The target was a STAS domain-containing protein from Cellulomonas. Its binding site spanned a largely hydrophobic set of strands, the end of a helix and the surrounding loops.

Target sequence: MTTTLLDHRAAGCPPAEPLDAGDWLTATLRPTGALGREDAVRLADVLGPLSASASLVIVDLGAARIASRRVAAVLDDAGARLEHRGGGLICVNVDPDDRTHLTDAGGHAVVVDAPPSAGPDDLDDQD

Starting nanobody (VHH) sequence: QVQLAESGGGLVQAGGSLRLSCAASGRGFRILRLGWFRQAPGKERDFVAGIFVPNGGAYYADSVKGRFTITRDNYKNTLYLQMDSLKPEDTAVYYCKGIGLGLSNTPPYNVWGQGTLVTVSS

Modelled complex:
């Protein structure tokens, strides 16, 4: 499993720079491959510290598949912990066949997708 | 480009109420979080209240629980902060902050409003 951790809190910072880091840290993870039971352990090790310090975690599953219910459970648990702190965990680029694994685990790993072939997702077009 | 516009700030006596609005505008983005921060003179900007947009969950800093209520328009990216039982220590510039996703789903980006001043006097 390959995981990339990104901190985007500095991008687009307003003129009052001291406020960009504090309370709304965002992290992005991009695991790869068919995520099995061993990957669930490694993912939990990464998500543990993140769920204690970040307010939003984004898991990009575009290069990954959920091959174990334990992976979905780990993601769900991290999402639930983040929600207790007023944050959340979202999954993007989720394979349609994996989507139900996340909802069945508890729904705290929230799937947020845009159609891969759609044009720009404009708020005016969201109706 | 996404923009956040705050409104509703002003001068109010202690014990009074104000309602702040934060309107998100622009194209090509989806808001994941919206919230309020405040910065009193000589202090760091502190979290006040926020919402996790996908599930609507709202949460509050301990200093404002029971006095402030955050709500969101069901059909618009507009966040409201109802501030009741205001105290002089609530005096600050209130900023709206958003975290969203662009067309590529990653990376996320942050956006701040310009701020609206709330002054609470006795």
């Amino acid at each position: 499993m390959t995981t990339t951790l990104l901190d985007h809190r500095a991008a687009g910072c307003p003129p009052a720079e001291p406020l960009d880091a504090g309370d709304w840290l965002t992290a992005t993870l991009r695991p790869t491959g068919a995520l099995g039971r061993e990957d669930a352990v490694r993912l939990a090790d990464v998500l543990g510290p993140l769920s204690a310090s970040a307010s939003l975690v984004i898991v990009d599953l575009g290069a990954a598949r959920i091959a174990s219910r334990r992976v979905a459970a780990v993601l769900d648990d991290a999402g639930a912990r983040l929600e207790h702190r007023g944050g959340g965990l979202i999954c993007v680029n989720v394979d349609p066949d994996d989507r139900t694994h996340l909802t069945d685990a508890g729904g705290h790993a929230v799937v947020v997708d845009a159609p891969p072939s759609a044009g720009p997702d404009d708020l005016d077009d969201q109706d | 480009q996404v923009q956040l516009a705050e409104s509703g700030g002003g001068l109010v006596q202690a014990g009074g109420s104000l309602r702040l609005s934060c309107a998100a505008s622009g194209r090509g983005f989806r808001i994941l979080r919206l919230g309020w921060f405040r910065q009193a003179p000589g202090k760091e900007r502190d979290f006040v209240a926020g919402i996790f947009v996908p599930n609507g969950g709202a949460y509050y800093a301990d200093s404002v629980k029971g006095r402030f209520t955050i709500t969101r328009d069901n059909y618009k990216n507009t966040l409201y902060l109802q501030m009741d039982s205001l105290k002089p220590e609530d005096t600050a510039v209130y900023y709206c902050k958003g975290i969203g996703l662009g067309l590529s789903n990653t990376p996320p980006y942050n956006v701040w409003g310009q701020g609206t001043l709330v002054t609470v006097s006795s």

All structures and binding effects were computed rather than measured. Numbering is sequential along each chain, not by an antibody scheme, and residues belong to the binder unless marked as the target's.

Initially, R33, F37, F47, K97 and I99 surrounded target W24. L32 in CDR1 rested against target L56, I90 and V112. In CDR2, F52 covered target G87, G88 and I90, while N55 hydrogen-bonded to target E83.

In the first round, where R27V and L34Y were made, predicted affinity was preserved. Both CDR1 positions were peripheral: valine gave up a glancing contact with target D122, and tyrosine, like leucine, only grazed target W24. The starting design remained the parent sequence.

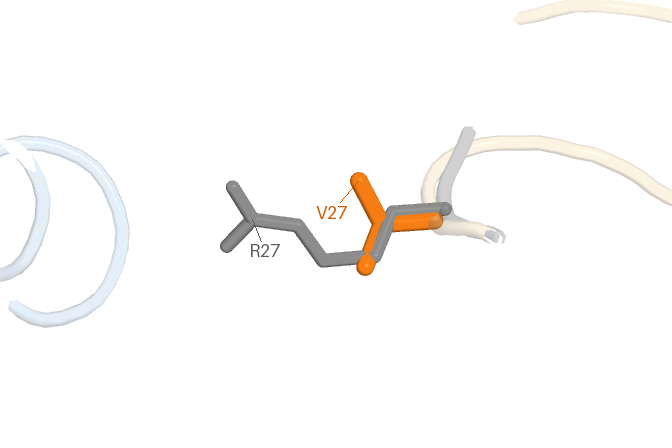
R27V, with the old binder laid onto the new pose, shows the old side chain in gray and the new in orange, with no target residue (blue elsewhere) close enough to draw. In every panel, a dashed line is a polar contact in that particular model; a bond that most other predictions lack is treated as absent in the text.

Our calculations indicated that N105Y was neutral toward complex formation. In CDR3, asparagine had touched target V92 and hydrogen-bonded to target N93. Tyrosine spread onto target D113 and A114 as well, bonding instead to the latter's backbone. The broader contact brought no clear advantage and was not kept.

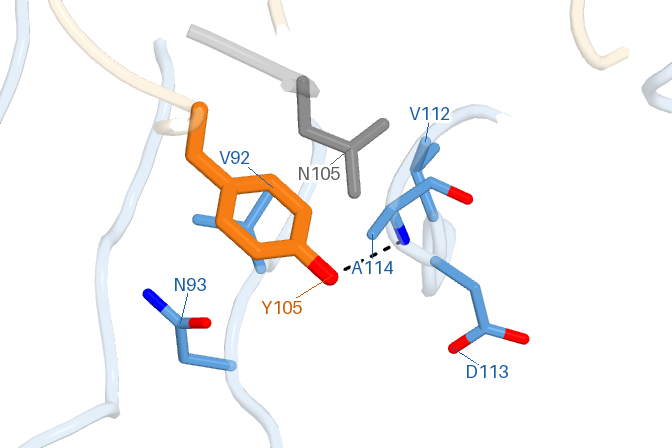
N105Y with target V92, N93, V112, D113 and A114.

One would expect the next variant, F52W, to bind far more weakly than the parent sequence. Tryptophan kept the contacts of phenylalanine and added target L56 and E83, but the binder shifted and L32 lost target L56. The larger ring may have gained its contacts at its neighbors' expense.

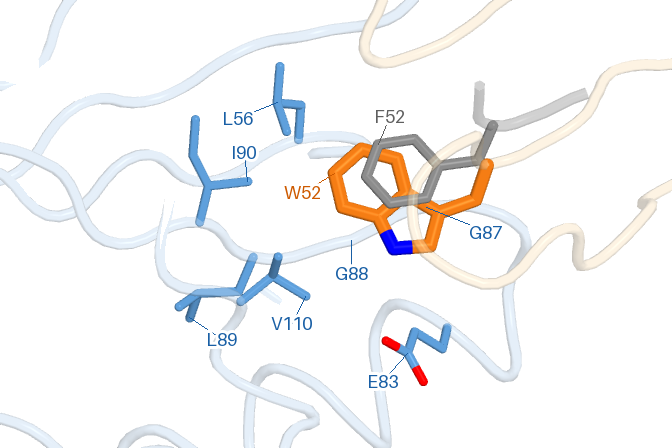
F52W with target L56, E83, G87, G88 and I90.

Computationally, the binder carrying F52M bound unfavorably compared with the parent sequence. Methionine reached target L56 but left target I90, and both R33 and Y59 lost target G86. A flexible chain probably fitted the flat, glycine-lined surface less well than a phenyl ring, and F52 stayed.

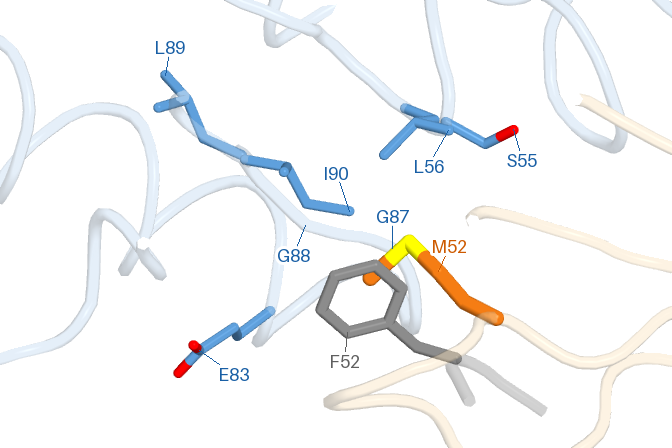
F52M with target L56, G87, G88 and I90.

The predicted affinity conferred by R33Y trailed that of the parent sequence by a wide margin. Tyrosine lay against target W24 and L56 but lacked arginine's hydrogen bonds to target S55 and the target G86 backbone. K97 and I99 also parted from target W24, suggesting that arginine's polar tip helped position this whole cluster.

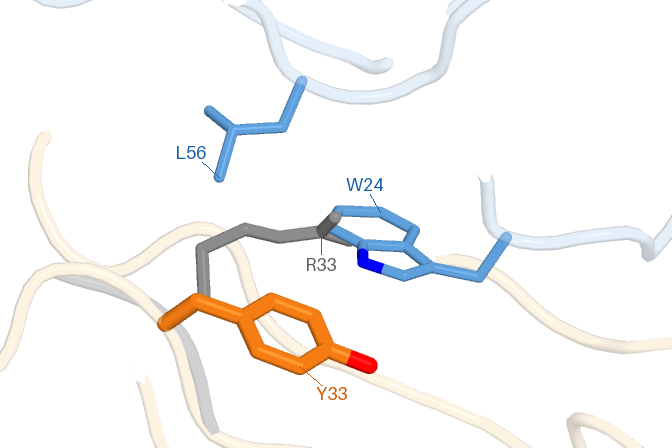
R33Y with target W24 and L56, the old binder laid onto the new pose.

Where I99F was made in CDR3, modelled affinity fell sharply. Isoleucine had touched target W24, whereas phenylalanine lay on target T26, L56 and I58. The pose moved, separating L32 from target L56 and R33 from target G86. The ring was apparently too bulky for the original arrangement.

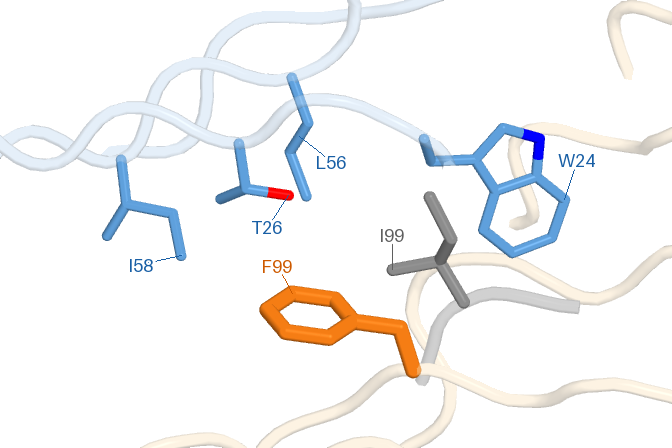
I99F with target W24, T26, L56 and I58.

Our calculations indicated that R27I together with L32E disfavored complex formation. Isoleucine made no lasting contact, and glutamate retained only target I90 of leucine's three hydrophobic partners. Placing a charge against nonpolar surface was the likelier cost, although the substitutions were not tested separately.

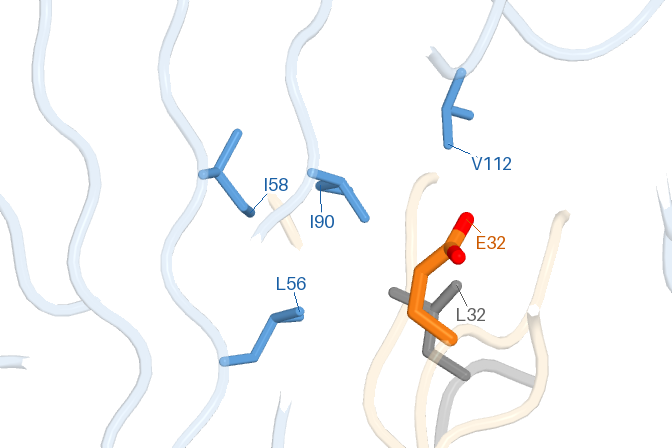
L32E with target L56, I58, I90 and V112.

One would expect the P54L variant to bind more weakly than the parent sequence. This CDR2 proline had merely brushed target V110, while leucine engaged target I90, V110 and V112. However, R33 changed hydrogen-bonding partners and K97 left target W24. Proline's rigidity may have mattered more than added packing, and the parent sequence remained unchanged.

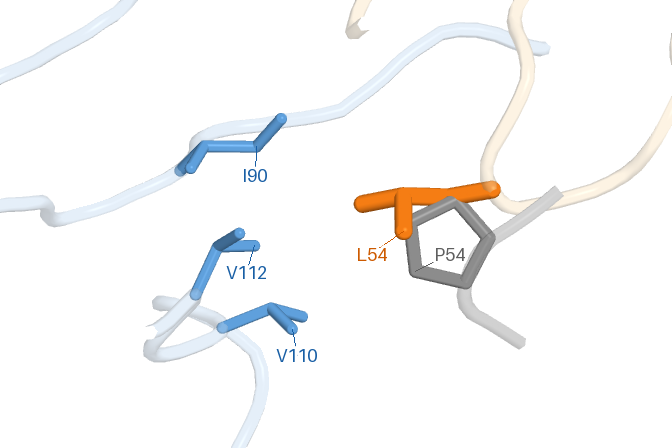
P54L with target I90, V110 and V112.

Computationally, the binder carrying N110E bound favorably compared with the parent sequence. Neither side chain at this CDR3 position held a steady contact, so although the pose shifted, the contacts did not explain the gain. N110E was carried forward.

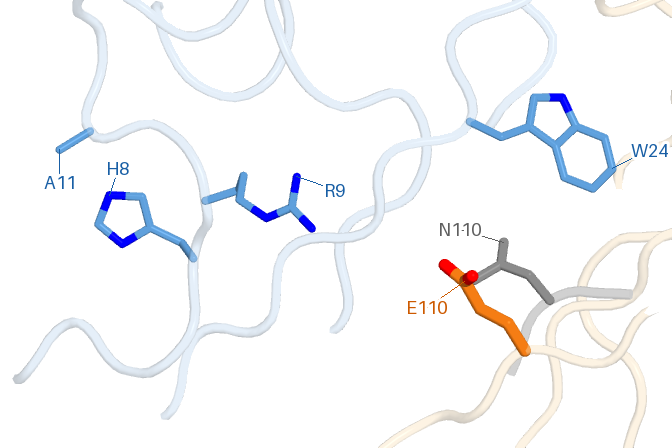
N110E with target H8, R9, A11 and W24.

The predicted affinity conferred by I31M exceeded that of the new parent sequence. Neither residue at this CDR1 position engaged the target consistently. As the binder shifted, F52 exchanged target G87 for target V110, and R33 traded its bond to target S55 for one to the target A54 backbone. The benefit was presumably indirect, and I31M joined N110E.

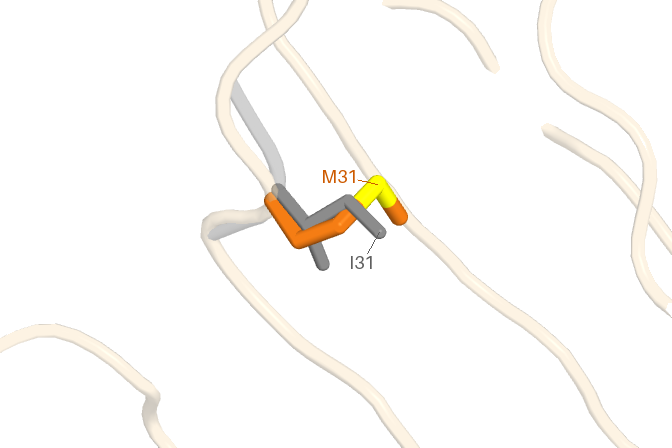
I31M, with the old binder laid onto the new pose and no target residue near enough to draw.

Where F52W and G57N were made together, computed affinity dropped steeply. Tryptophan gained target G87 and a hydrogen bond to target E83 but lost target V110, while N57, like glycine, found no stable partner. The bulkier ring, the loss of glycine's flexibility or both could have been responsible. The pair was discarded.

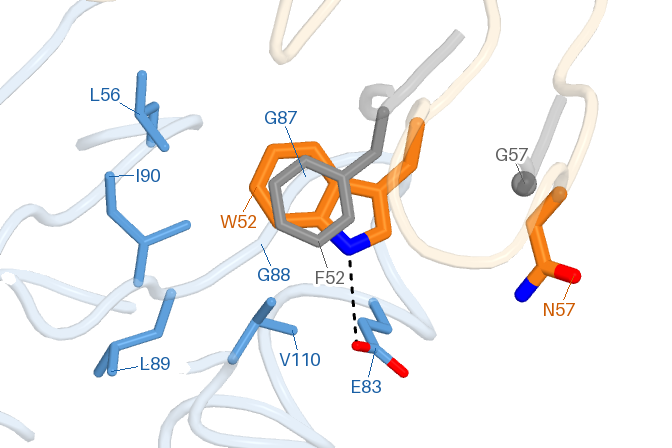
F52W and G57N with target L56, E83, G87, I90 and V110.

Our calculations indicated that L32G with R33Y strongly disfavored complex formation. The variant could not be placed reliably, so its contacts were unknown. It lacked both the leucine that had covered target L56, I90 and V112 and the arginine that had bonded to the target backbone, plausibly losing two adjacent anchors.

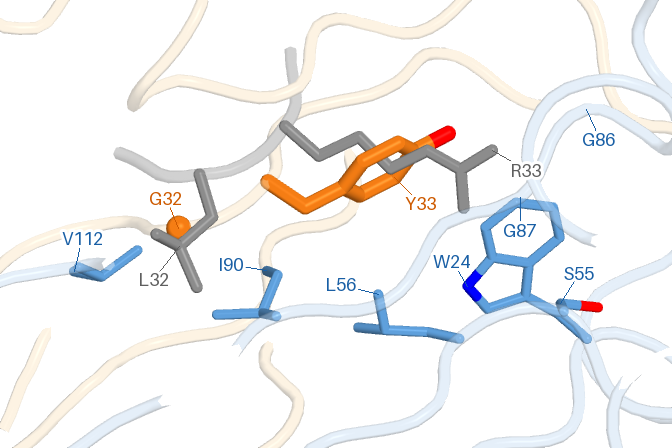
L32G and R33Y with target W24, S55, L56, G86, I90 and V112.

One would expect the variant with F52W and N55R to bind more tightly than the parent sequence. N55 had offered target E83 a hydrogen bond. The longer, positively charged arginine formed a salt bridge with it, hydrogen-bonded to target H108 and touched target V110. W52 also bonded to target E83, and R33 regained target S55, although L32 and I99 lost target L56.

Both substitutions were carried forward. Since tryptophan had fared poorly in earlier rounds, arginine may have complemented it, perhaps by covering target V110, or simply outweighed its cost. N55R was never tested alone.

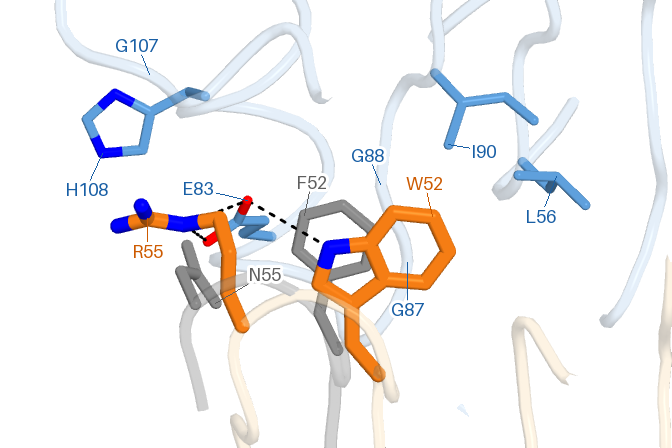
F52W and N55R with target L56, E83, G87, I90 and H108.

Computationally, the binder carrying R55I and P108D bound very unfavorably compared with this parent sequence. No trustworthy pose emerged. Isoleucine could not reproduce the salt bridge to target E83, and aspartate introduced a charge where the CDR3 proline had rested on target T26 and I58. Either could have caused the loss.

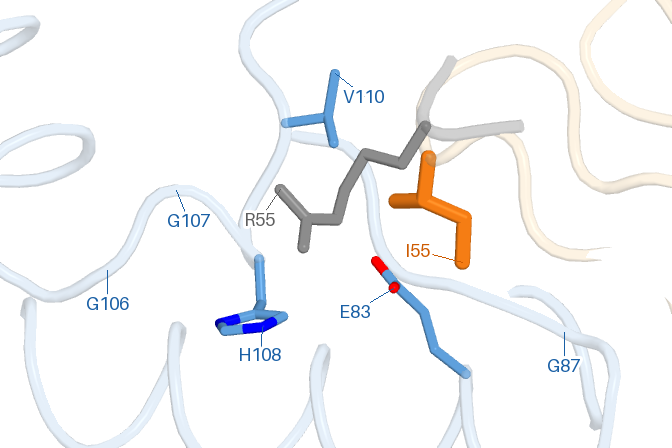
R55I with target E83, H108 and V110, the variant laid onto the earlier design's pose.

The predicted affinity conferred by G26S and R27N roughly equalled that of the parent sequence. R27 had only skimmed target Q126, and G26 and both new CDR1 residues lacked persistent contacts, consistent with a peripheral role. Neither substitution was kept.

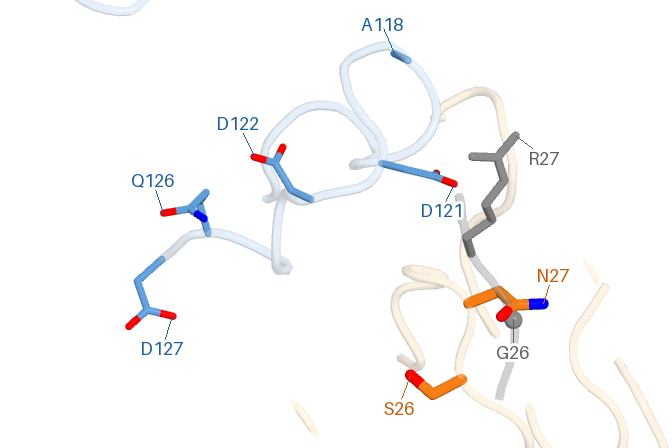
G26S and R27N with target D121, D122 and Q126.

The best design carried I31M, F52W, N55R and N110E. It had a confidently modelled interface and was predicted to bind far better than the starting nanobody.

Final sequence: QVQLAESGGGLVQAGGSLRLSCAASGRGFRMLRLGWFRQAPGKERDFVAGIWVPRGGAYYADSVKGRFTITRDNYKNTLYLQMDSLKPEDTAVYYCKGIGLGLSNTPPYEVWGQGTLVTVSS

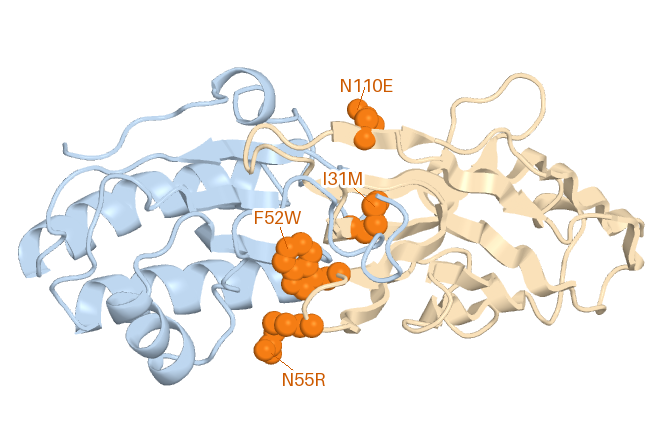
The final complex, with the target pale blue, the binder pale orange and side chains that differ from the start as orange spheres.

Overall, the predictions favored a binder that enclosed target W24 with F37, F47, K97, I99 and a hydrogen-bonding arginine at 33, and that met target I58, I90, V110 and V112 with the nonpolar L32, P54, L101 and P108. Near target E83 and H108 they favored a long, cationic side chain at 55 beside an aromatic ring at 52, with tryptophan succeeding only alongside R55. M31 and E110 helped without steady contacts. The predictions disfavored aromatic replacements at 33 and 99, methionine at 52, leucine at 54, and variants that put acidic residues against the hydrophobic strands. Extra local contacts were generally a poor trade when they loosened the grip on target W24 and G86.